# Side-chain replacements in a minibinder against molybdopterin synthase

The target is the catalytic subunit of a Bacillaceae molybdopterin synthase: MSELFKITKTPIEVNELIQHVTRRKAGAITTFIGTVREWTNGKKTLRLTYEAYIPMAESMLRQIGQEMKNRWPDTEAAIVHRIGTLEITDIAVAIAVSFSS

The starting binder is a 94-residue miniprotein: MSLRERLRRLRRALRFLQIRVAAAFIPGRRTATADFYDDDEDGEGEEDAADDEGRPRREPVPYPDWLLDDPELADEALEYAREQRRRRRRAAAQ

The predicted pose of the binder on its target:
């Protein structure tokens, strides 16, 4: 199964991550969804811009996934971070993890 | 493995990833910027969306925005990023 570690400029499809970590022997999946929120340190946010050099950022995400696999060999993970200009409530990052016991 | 133990391991693995993903976006201070409405504390900017002439104030943010509701996670990510820089400096000096 290929790994899903990606930087995207388009809206994140959370179901893609969930499907990626779904395994017959995994009875639970946990996720984290980070969004752009309206208030930051008492300031009202109009929009938020993330920037990254995509090949390097994706390489870092893959390394992070490998480090997790080294620590918990029976895990699966998917990580997608959106870059570019995001509006309030847009999903900026999604992470999914499952264990196969 | 019990349900409680399984959930604890999932939470630990998720935290592991959150810290490292956040840290990956910290080293470049220009990695995230936010446009804010003018937030004059004494002026309660009443110019709302109507014929608004408020120009957004653009500022860099020190962490990914999604960390701001979890200050312990933000501290851990900052510490992790600093440790990685120290490791790189020590490796380069040897």

The binder's first helix lies across a largely hydrophobic target surface that includes Phe32, Ile64, Met68, Trp72, Ile95 and Phe99. A binder strand pairs with the target strand running from Leu46 to Glu51, and a later binder helix sits by the target's Arg37. Every structure and binding outcome here is computed, not measured. Each candidate is built on the incumbent, the best design so far, and compared with it.

1. The first candidate puts glutamate in place of Asp35, arginine in place of Asp39 and tyrosine in place of Pro56. Asp35 pairs with the target's backbone and salt-bridges its Arg47, Asp39 grazes its Gly42 and Lys43, and Pro56 rests on its Leu46. With these present, the binder's predicted hold stays about the same. Glu35 and Tyr56 keep the old contacts. Arg39 reaches the target's Trp39 and Gly42, while the binder's Arg9 loses a salt bridge. The starting design remains the incumbent.

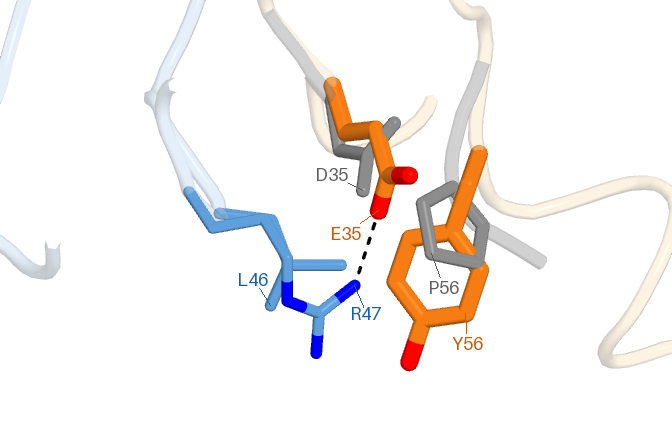
Glutamate in place of Asp35 and tyrosine in place of Pro56 beside target Leu46 and Arg47, with old side chains gray, new ones orange and target residues blue. Only one of the repeated predictions is pictured each time, with dashes for its possible hydrogen bonds; the text counts only contacts that most of the models share.

2. Next come valine in place of Leu10, glutamine in place of Thr31 and glutamine in place of Asp39. Leu10 nestles among the target's Ala28, Thr30, Val97, Ser98 and Phe99, Thr31 bonds to its Glu51 backbone, and Asp39 is peripheral. This form is predicted to perform on a par with the incumbent and is not kept. Val10 retains only Thr30 and Phe99, Gln31 preserves the backbone bond, and Gln39 stays peripheral. A smaller hydrophobic residue seems tolerable at position 10.

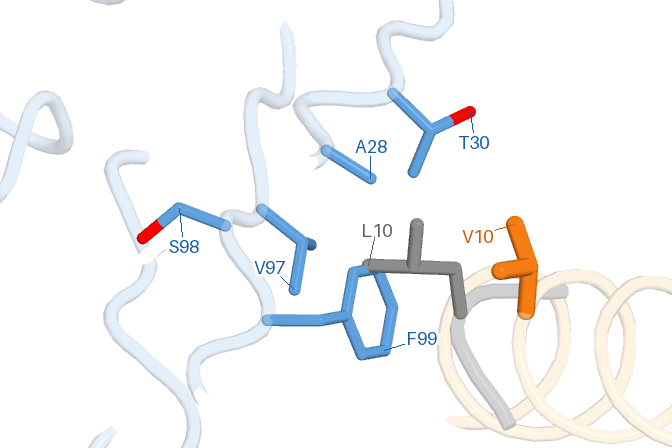
Valine in place of Leu10, with target Ala28, Thr30, Val97, Ser98 and Phe99.

3. This candidate has tyrosine in place of Leu14, threonine in place of Phe36 and tryptophan in place of Pro56. On the target, Leu14 touches Thr30, Phe32 and Ile95; Phe36 touches Thr40, Lys43 and Thr45; and Pro56 touches Leu46. If these replacements are made, the binder is expected to bind worse, so they are dropped. Tyr14 loses Ile95, Thr36 keeps only Lys43, and Trp56 still meets Leu46. Poorer packing at 14 or 36 is plausible, but neither is isolated.

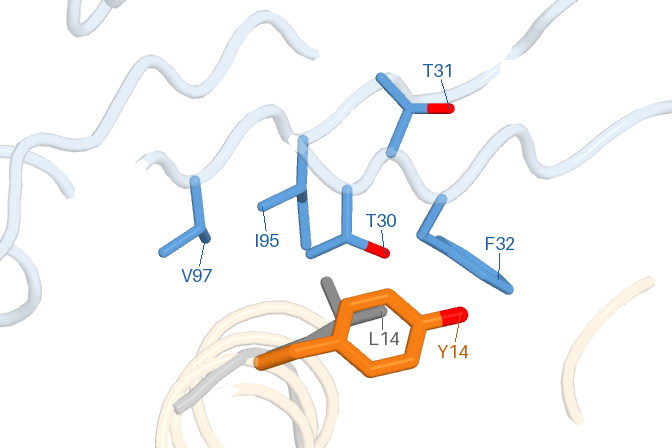
Tyrosine in place of Leu14, with target Thr30, Phe32 and Ile95.

4. Here the replacement is aspartate in place of Glu59, which forms a salt bridge with the target's Lys43. Predicted binding holds steady, and the incumbent stays. The shorter acid makes the same bridge, probably because a flexible lysine can adjust to either length.

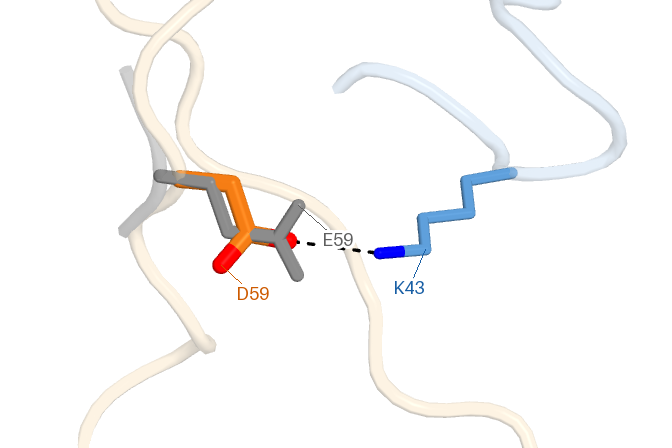
Aspartate in place of Glu59, with target Lys43.

5. Alanine goes in place of Arg29, a loop residue with no steady target contact. With alanine present, the modelled grip is essentially unchanged, and the incumbent stands. Ala29 makes no steady contact either, suggesting that the long side chain contributes little in this design.

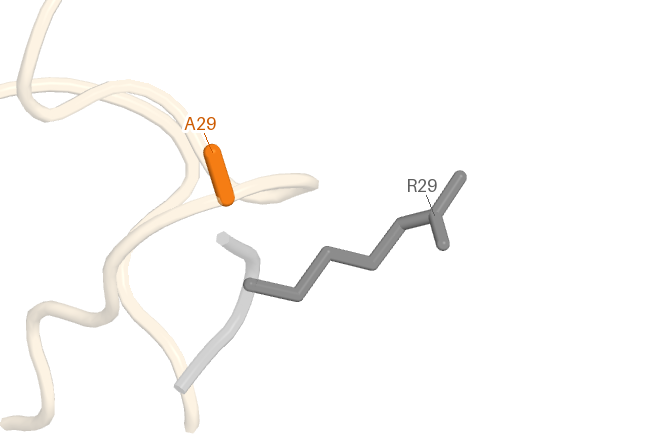
Alanine in place of Arg29, with the old binder laid onto the new pose and no target residue close enough to draw.

6. This candidate combines proline in place of Leu14, alanine in place of Leu17 and lysine in place of Glu59. The leucines lie against the target's Phe32 and Met68 respectively, sharing its Ile95, while Glu59 pairs with its Lys43. This form is predicted to perform far worse than the incumbent and is discarded. No reliable bound arrangement emerges, so new contacts cannot be read. Proline disrupts helices, alanine removes hydrophobic bulk and lysine reverses a charge; any of these could contribute.

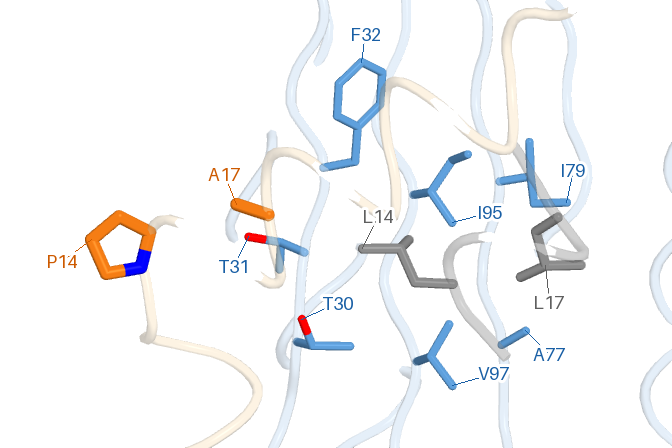
Proline in place of Leu14 and alanine in place of Leu17, laid onto the earlier design's pose near target Phe32, Ile79 and Ile95.

7. Tyrosine goes in place of Asp35, which bonds to the backbone of the target's Leu46 and Arg47 and salt-bridges the latter. If this replacement is made, the binder is expected to bind about equally well, leaving the incumbent in place. Tyr35 gives up those contacts and bonds to the target's Thr49 backbone instead. The strand apparently has another way to pair, and the salt bridge looks dispensable.

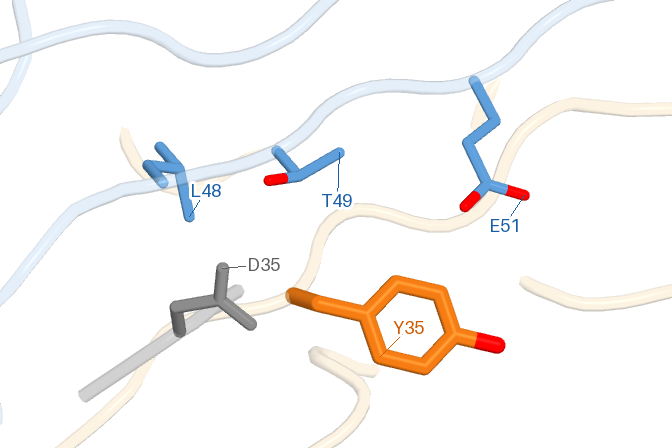
Tyrosine in place of Asp35, with the old binder laid onto the new pose beside target Leu48, Thr49 and Glu51.

8. The replacements are leucine in place of Arg9, lysine in place of Arg20 and isoleucine in place of Arg30. On the target, Arg9 meets Asp74 and Phe99, Arg20 lies on Ile64 and salt-bridges Glu67, and Arg30 brushes Glu51. Predicted binding improves, and this candidate becomes the incumbent. Leu9 trades the Asp74 salt bridge for packing between Trp72 and Phe99, Lys20 keeps both earlier partners, and Ile30 settles against the target's His81. Added hydrophobic contact may explain the gain, though no single replacement can take the credit.

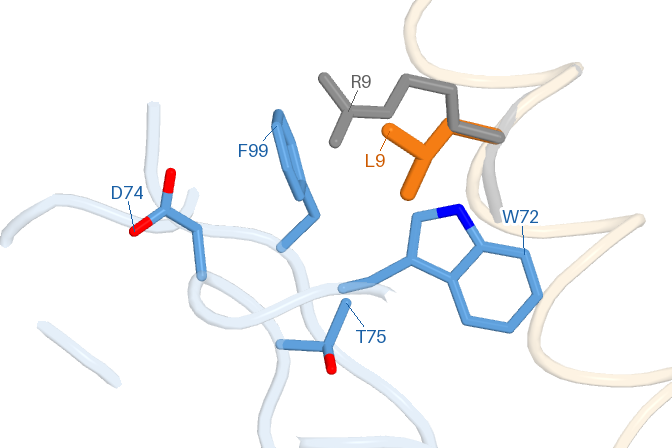
Leucine in place of Arg9, with target Trp72, Asp74, Thr75 and Phe99.

9. Glutamine goes in place of Ala34, a strand residue that scarcely reaches the target's Arg47 and Leu48. With glutamine present, the predicted hold tightens, making this the new incumbent. Gln34 packs against the target's Thr40 and Leu48 and hydrogen-bonds to its Thr45 and the backbone of its Thr40 and Lys43. The longer side chain probably fills space that alanine leaves empty, outweighing contacts lost by the binder's Phe36 and Tyr37.

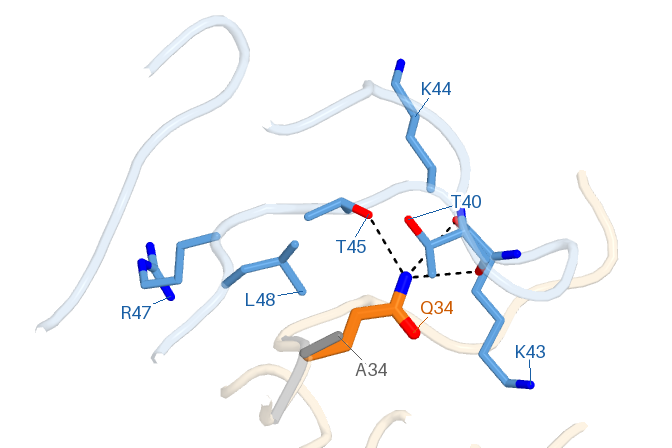
Glutamine in place of Ala34, with target Thr40, Lys43, Thr45 and Leu48.

10. Tyrosine goes in place of Arg29, which in the current incumbent rests on the target's Met56 and Met60. The tyrosine form is predicted to perform worse and is set aside. Tyr29 keeps both methionines and adds a backbone bond to the target's Tyr53, but the binder's Gln34 loses its bonds to the target backbone. The ring may shift how the adjoining strand sits, although the local contacts do not explain the loss.

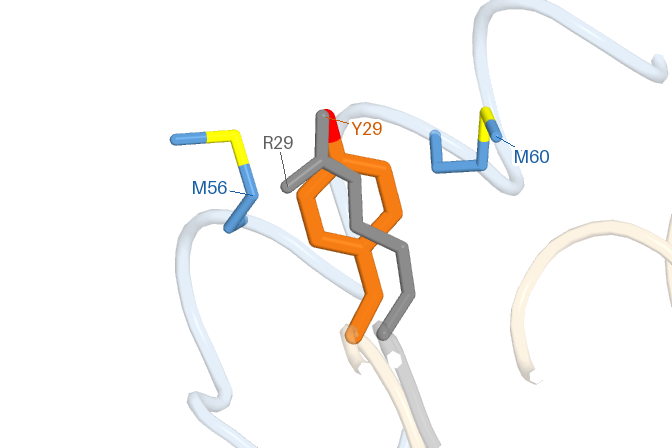
Tyrosine in place of Arg29, with target Met56 and Met60.

11. Leucine goes in place of Glu41, a loop residue without a steady target partner. If this replacement is made, the binder is expected to bind worse, so Glu41 stays. Leu41 finds no partner either, and the small contact changes elsewhere offer no clear explanation.

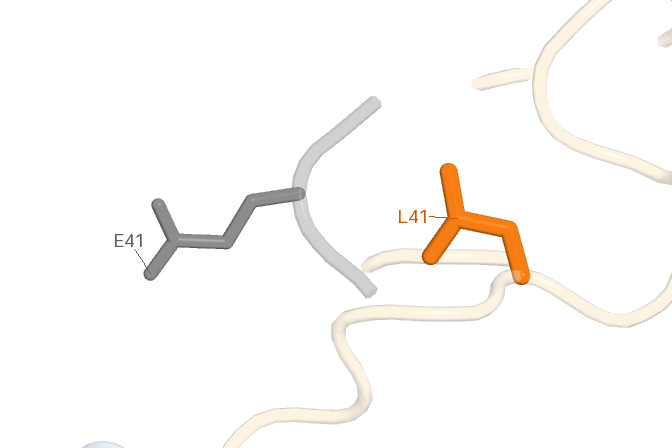
Leucine in place of Glu41, with the old binder laid onto the new pose and no target residue close enough to draw.

12. The next replacement is glutamine in place of Glu59, which by now only skims the target's Lys43. Computed binding holds, and the incumbent is retained. Gln59 lightly touches the target's Asn41 and Lys43. With no salt bridge left to lose, the charge probably matters little.

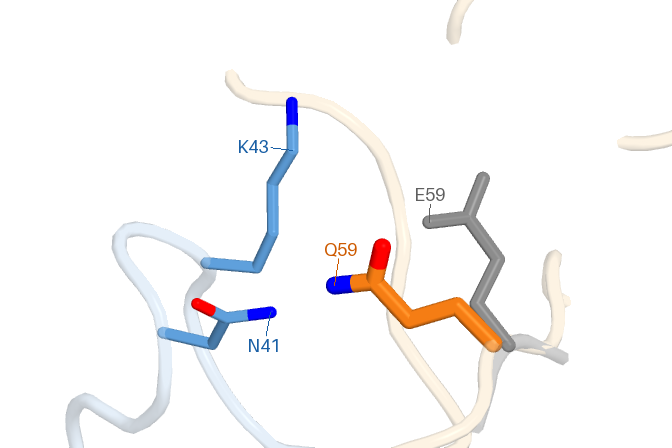
Glutamine in place of Glu59, with target Asn41 and Lys43.

13. Methionine goes in place of Lys20, which lies along the target's Ile64 and salt-bridges its Glu67. With methionine present, the predicted hold loosens sharply, and the candidate is rejected. Met20 still packs on Ile64 but cannot pair with Glu67. Since arginine and lysine both make that bridge and methionine offers similar length without charge, the positive charge is probably what counts.

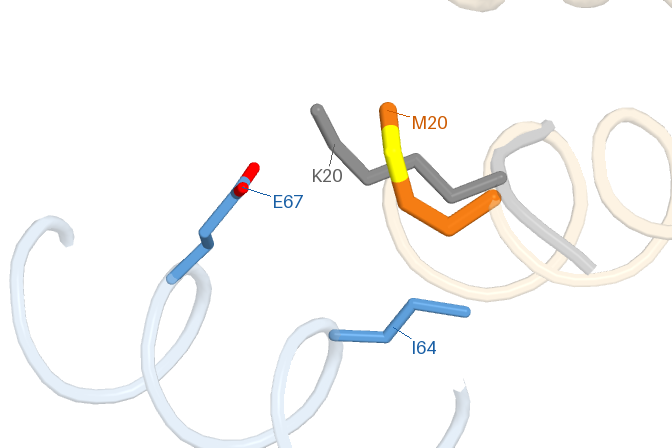
Methionine in place of Lys20, with target Ile64 and Glu67.

14. Glycine goes in place of Leu17, which sits among the target's Ile64, Met68, Ile79 and Ile95. The glycine form is predicted to perform worse than the incumbent, so leucine stays. Gly17 hardly reaches those residues. It likely leaves a cavity in the hydrophobic interface and may also destabilize the helix.

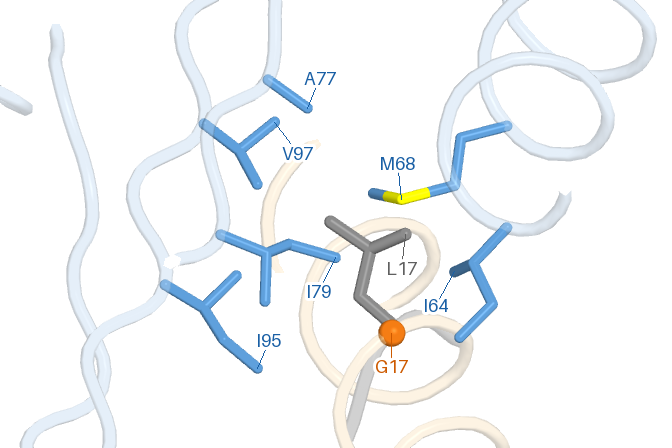
Glycine in place of Leu17, with target Ile64, Met68, Ile79 and Ile95.

15. Leucine goes in place of Gln34, which packs on the target's Thr40 and Leu48 and hydrogen-bonds to its Thr40, Lys43 and Thr45. If this replacement is made, the binder is expected to bind about as well, and Gln34 is retained. Leu34 packs against the same residues without those hydrogen bonds. This suggests that filling the space matters more than polar bonding, since either larger residue outdoes alanine in the models.

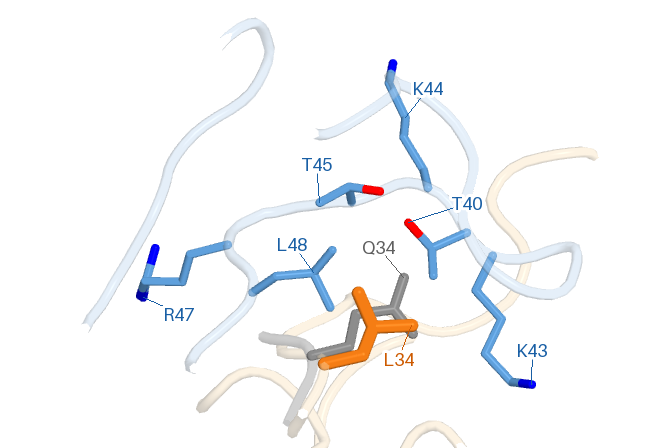
Leucine in place of Gln34, with target Thr40, Lys43, Thr45 and Leu48.

16. This candidate carries isoleucine in place of Leu9, leucine in place of Thr33 and phenylalanine in place of Trp66. On the target, Leu9 touches Trp72 and Phe99, Thr33 bonds to the Thr49 backbone, and Trp66 covers Phe32, Gly34 and Val93. Predicted binding holds, with no change of incumbent. Ile9 and Leu33 reproduce the old contacts, while Phe66 keeps only Phe32. The smaller ring appears adequate, at least in this combination.

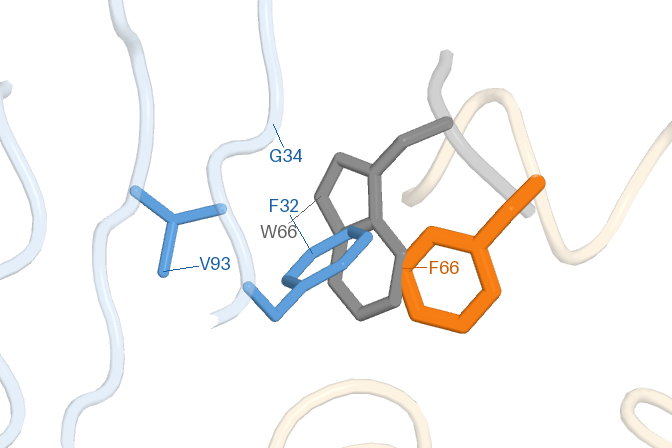
Phenylalanine in place of Trp66, with target Phe32, Gly34 and Val93.

17. Asparagine goes in place of Pro27, which lies at the end of the first helix and has no steady target contact. With asparagine present, the predicted hold tightens, and this candidate takes over as incumbent. Asn27 has no steady contact either, and a few packing contacts elsewhere disappear, so the interface does not explain the gain. Freeing the backbone from proline's constraint may help the helix lead into the next loop.

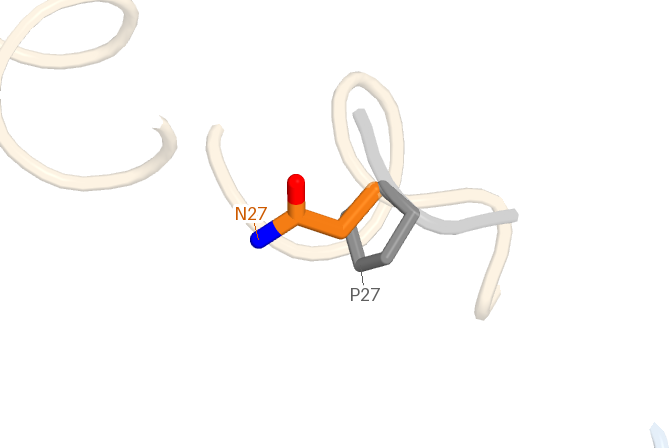
Asparagine in place of Pro27, with no target residue close enough to draw.

18. Methionine goes in place of Glu47, a residue of the binder's second helix with no lasting target contact. This form is predicted to perform on a par with the incumbent and is not adopted. Met47 also makes no lasting contact, which probably accounts for the unchanged result.

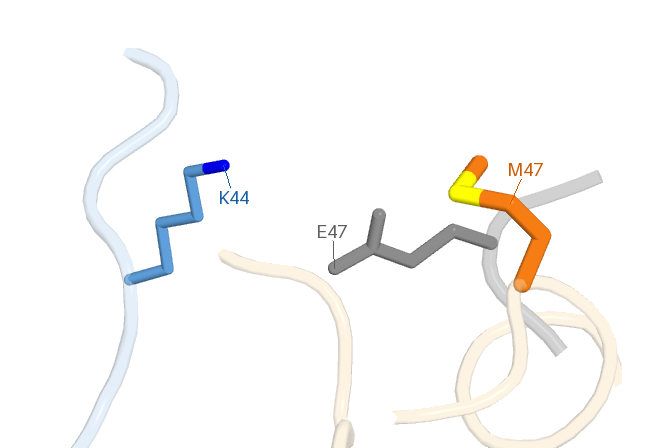
Methionine in place of Glu47, with target Lys44.

The best design overall is candidate 17, which carries Leu9, Lys20, Asn27, Ile30 and Gln34. Its modelled interface is confident, and it is predicted to bind far better than the starting design.

Its sequence is: MSLRERLRLLRRALRFLQIKVAAAFINGRITATQDFYDDDEDGEGEEDAADDEGRPRREPVPYPDWLLDDPELADEALEYAREQRRRRRRAAAQ

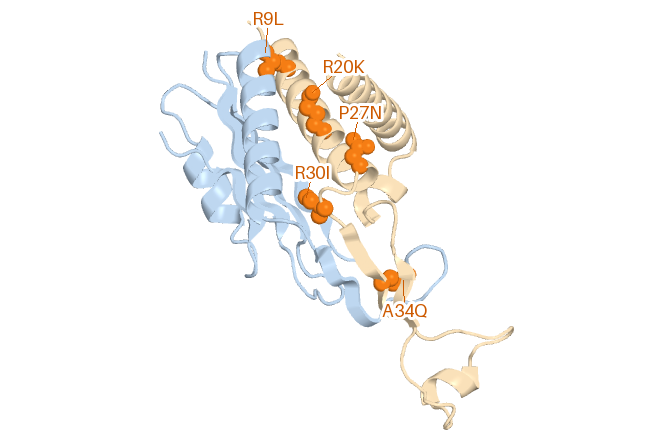
The final complex, with the target pale blue, the binder pale orange and side chains that differ from the start as orange spheres.

For this target, the predictions favor a helix with a hydrophobic face. Leucines at binder positions 10, 14 and 17 cover the target's Thr30, Phe32, Met68, Ile95 and Val97, while Phe16 and an aliphatic residue at 9 flank its Trp72. Binder position 20 calls for a long, positively charged side chain that can lie along the target's Ile64 and reach its Glu67.

The models also favor a strand paired with the target's backbone, with glutamine or leucine at binder position 34 filling the space by the target's Thr40, Thr45 and Leu48. An aromatic residue at binder position 66 covers the target's Phe32, and asparagine is preferred to proline at binder position 27. The acids at binder positions 35 and 59 appear negotiable.

The predictions argue most clearly against removing the binder's charge at 20 or its side chain at 17. They also disfavor tyrosine at 29 and leucine at 41, and, less certainly because other replacements came with them, proline or tyrosine at 14 and threonine at 36.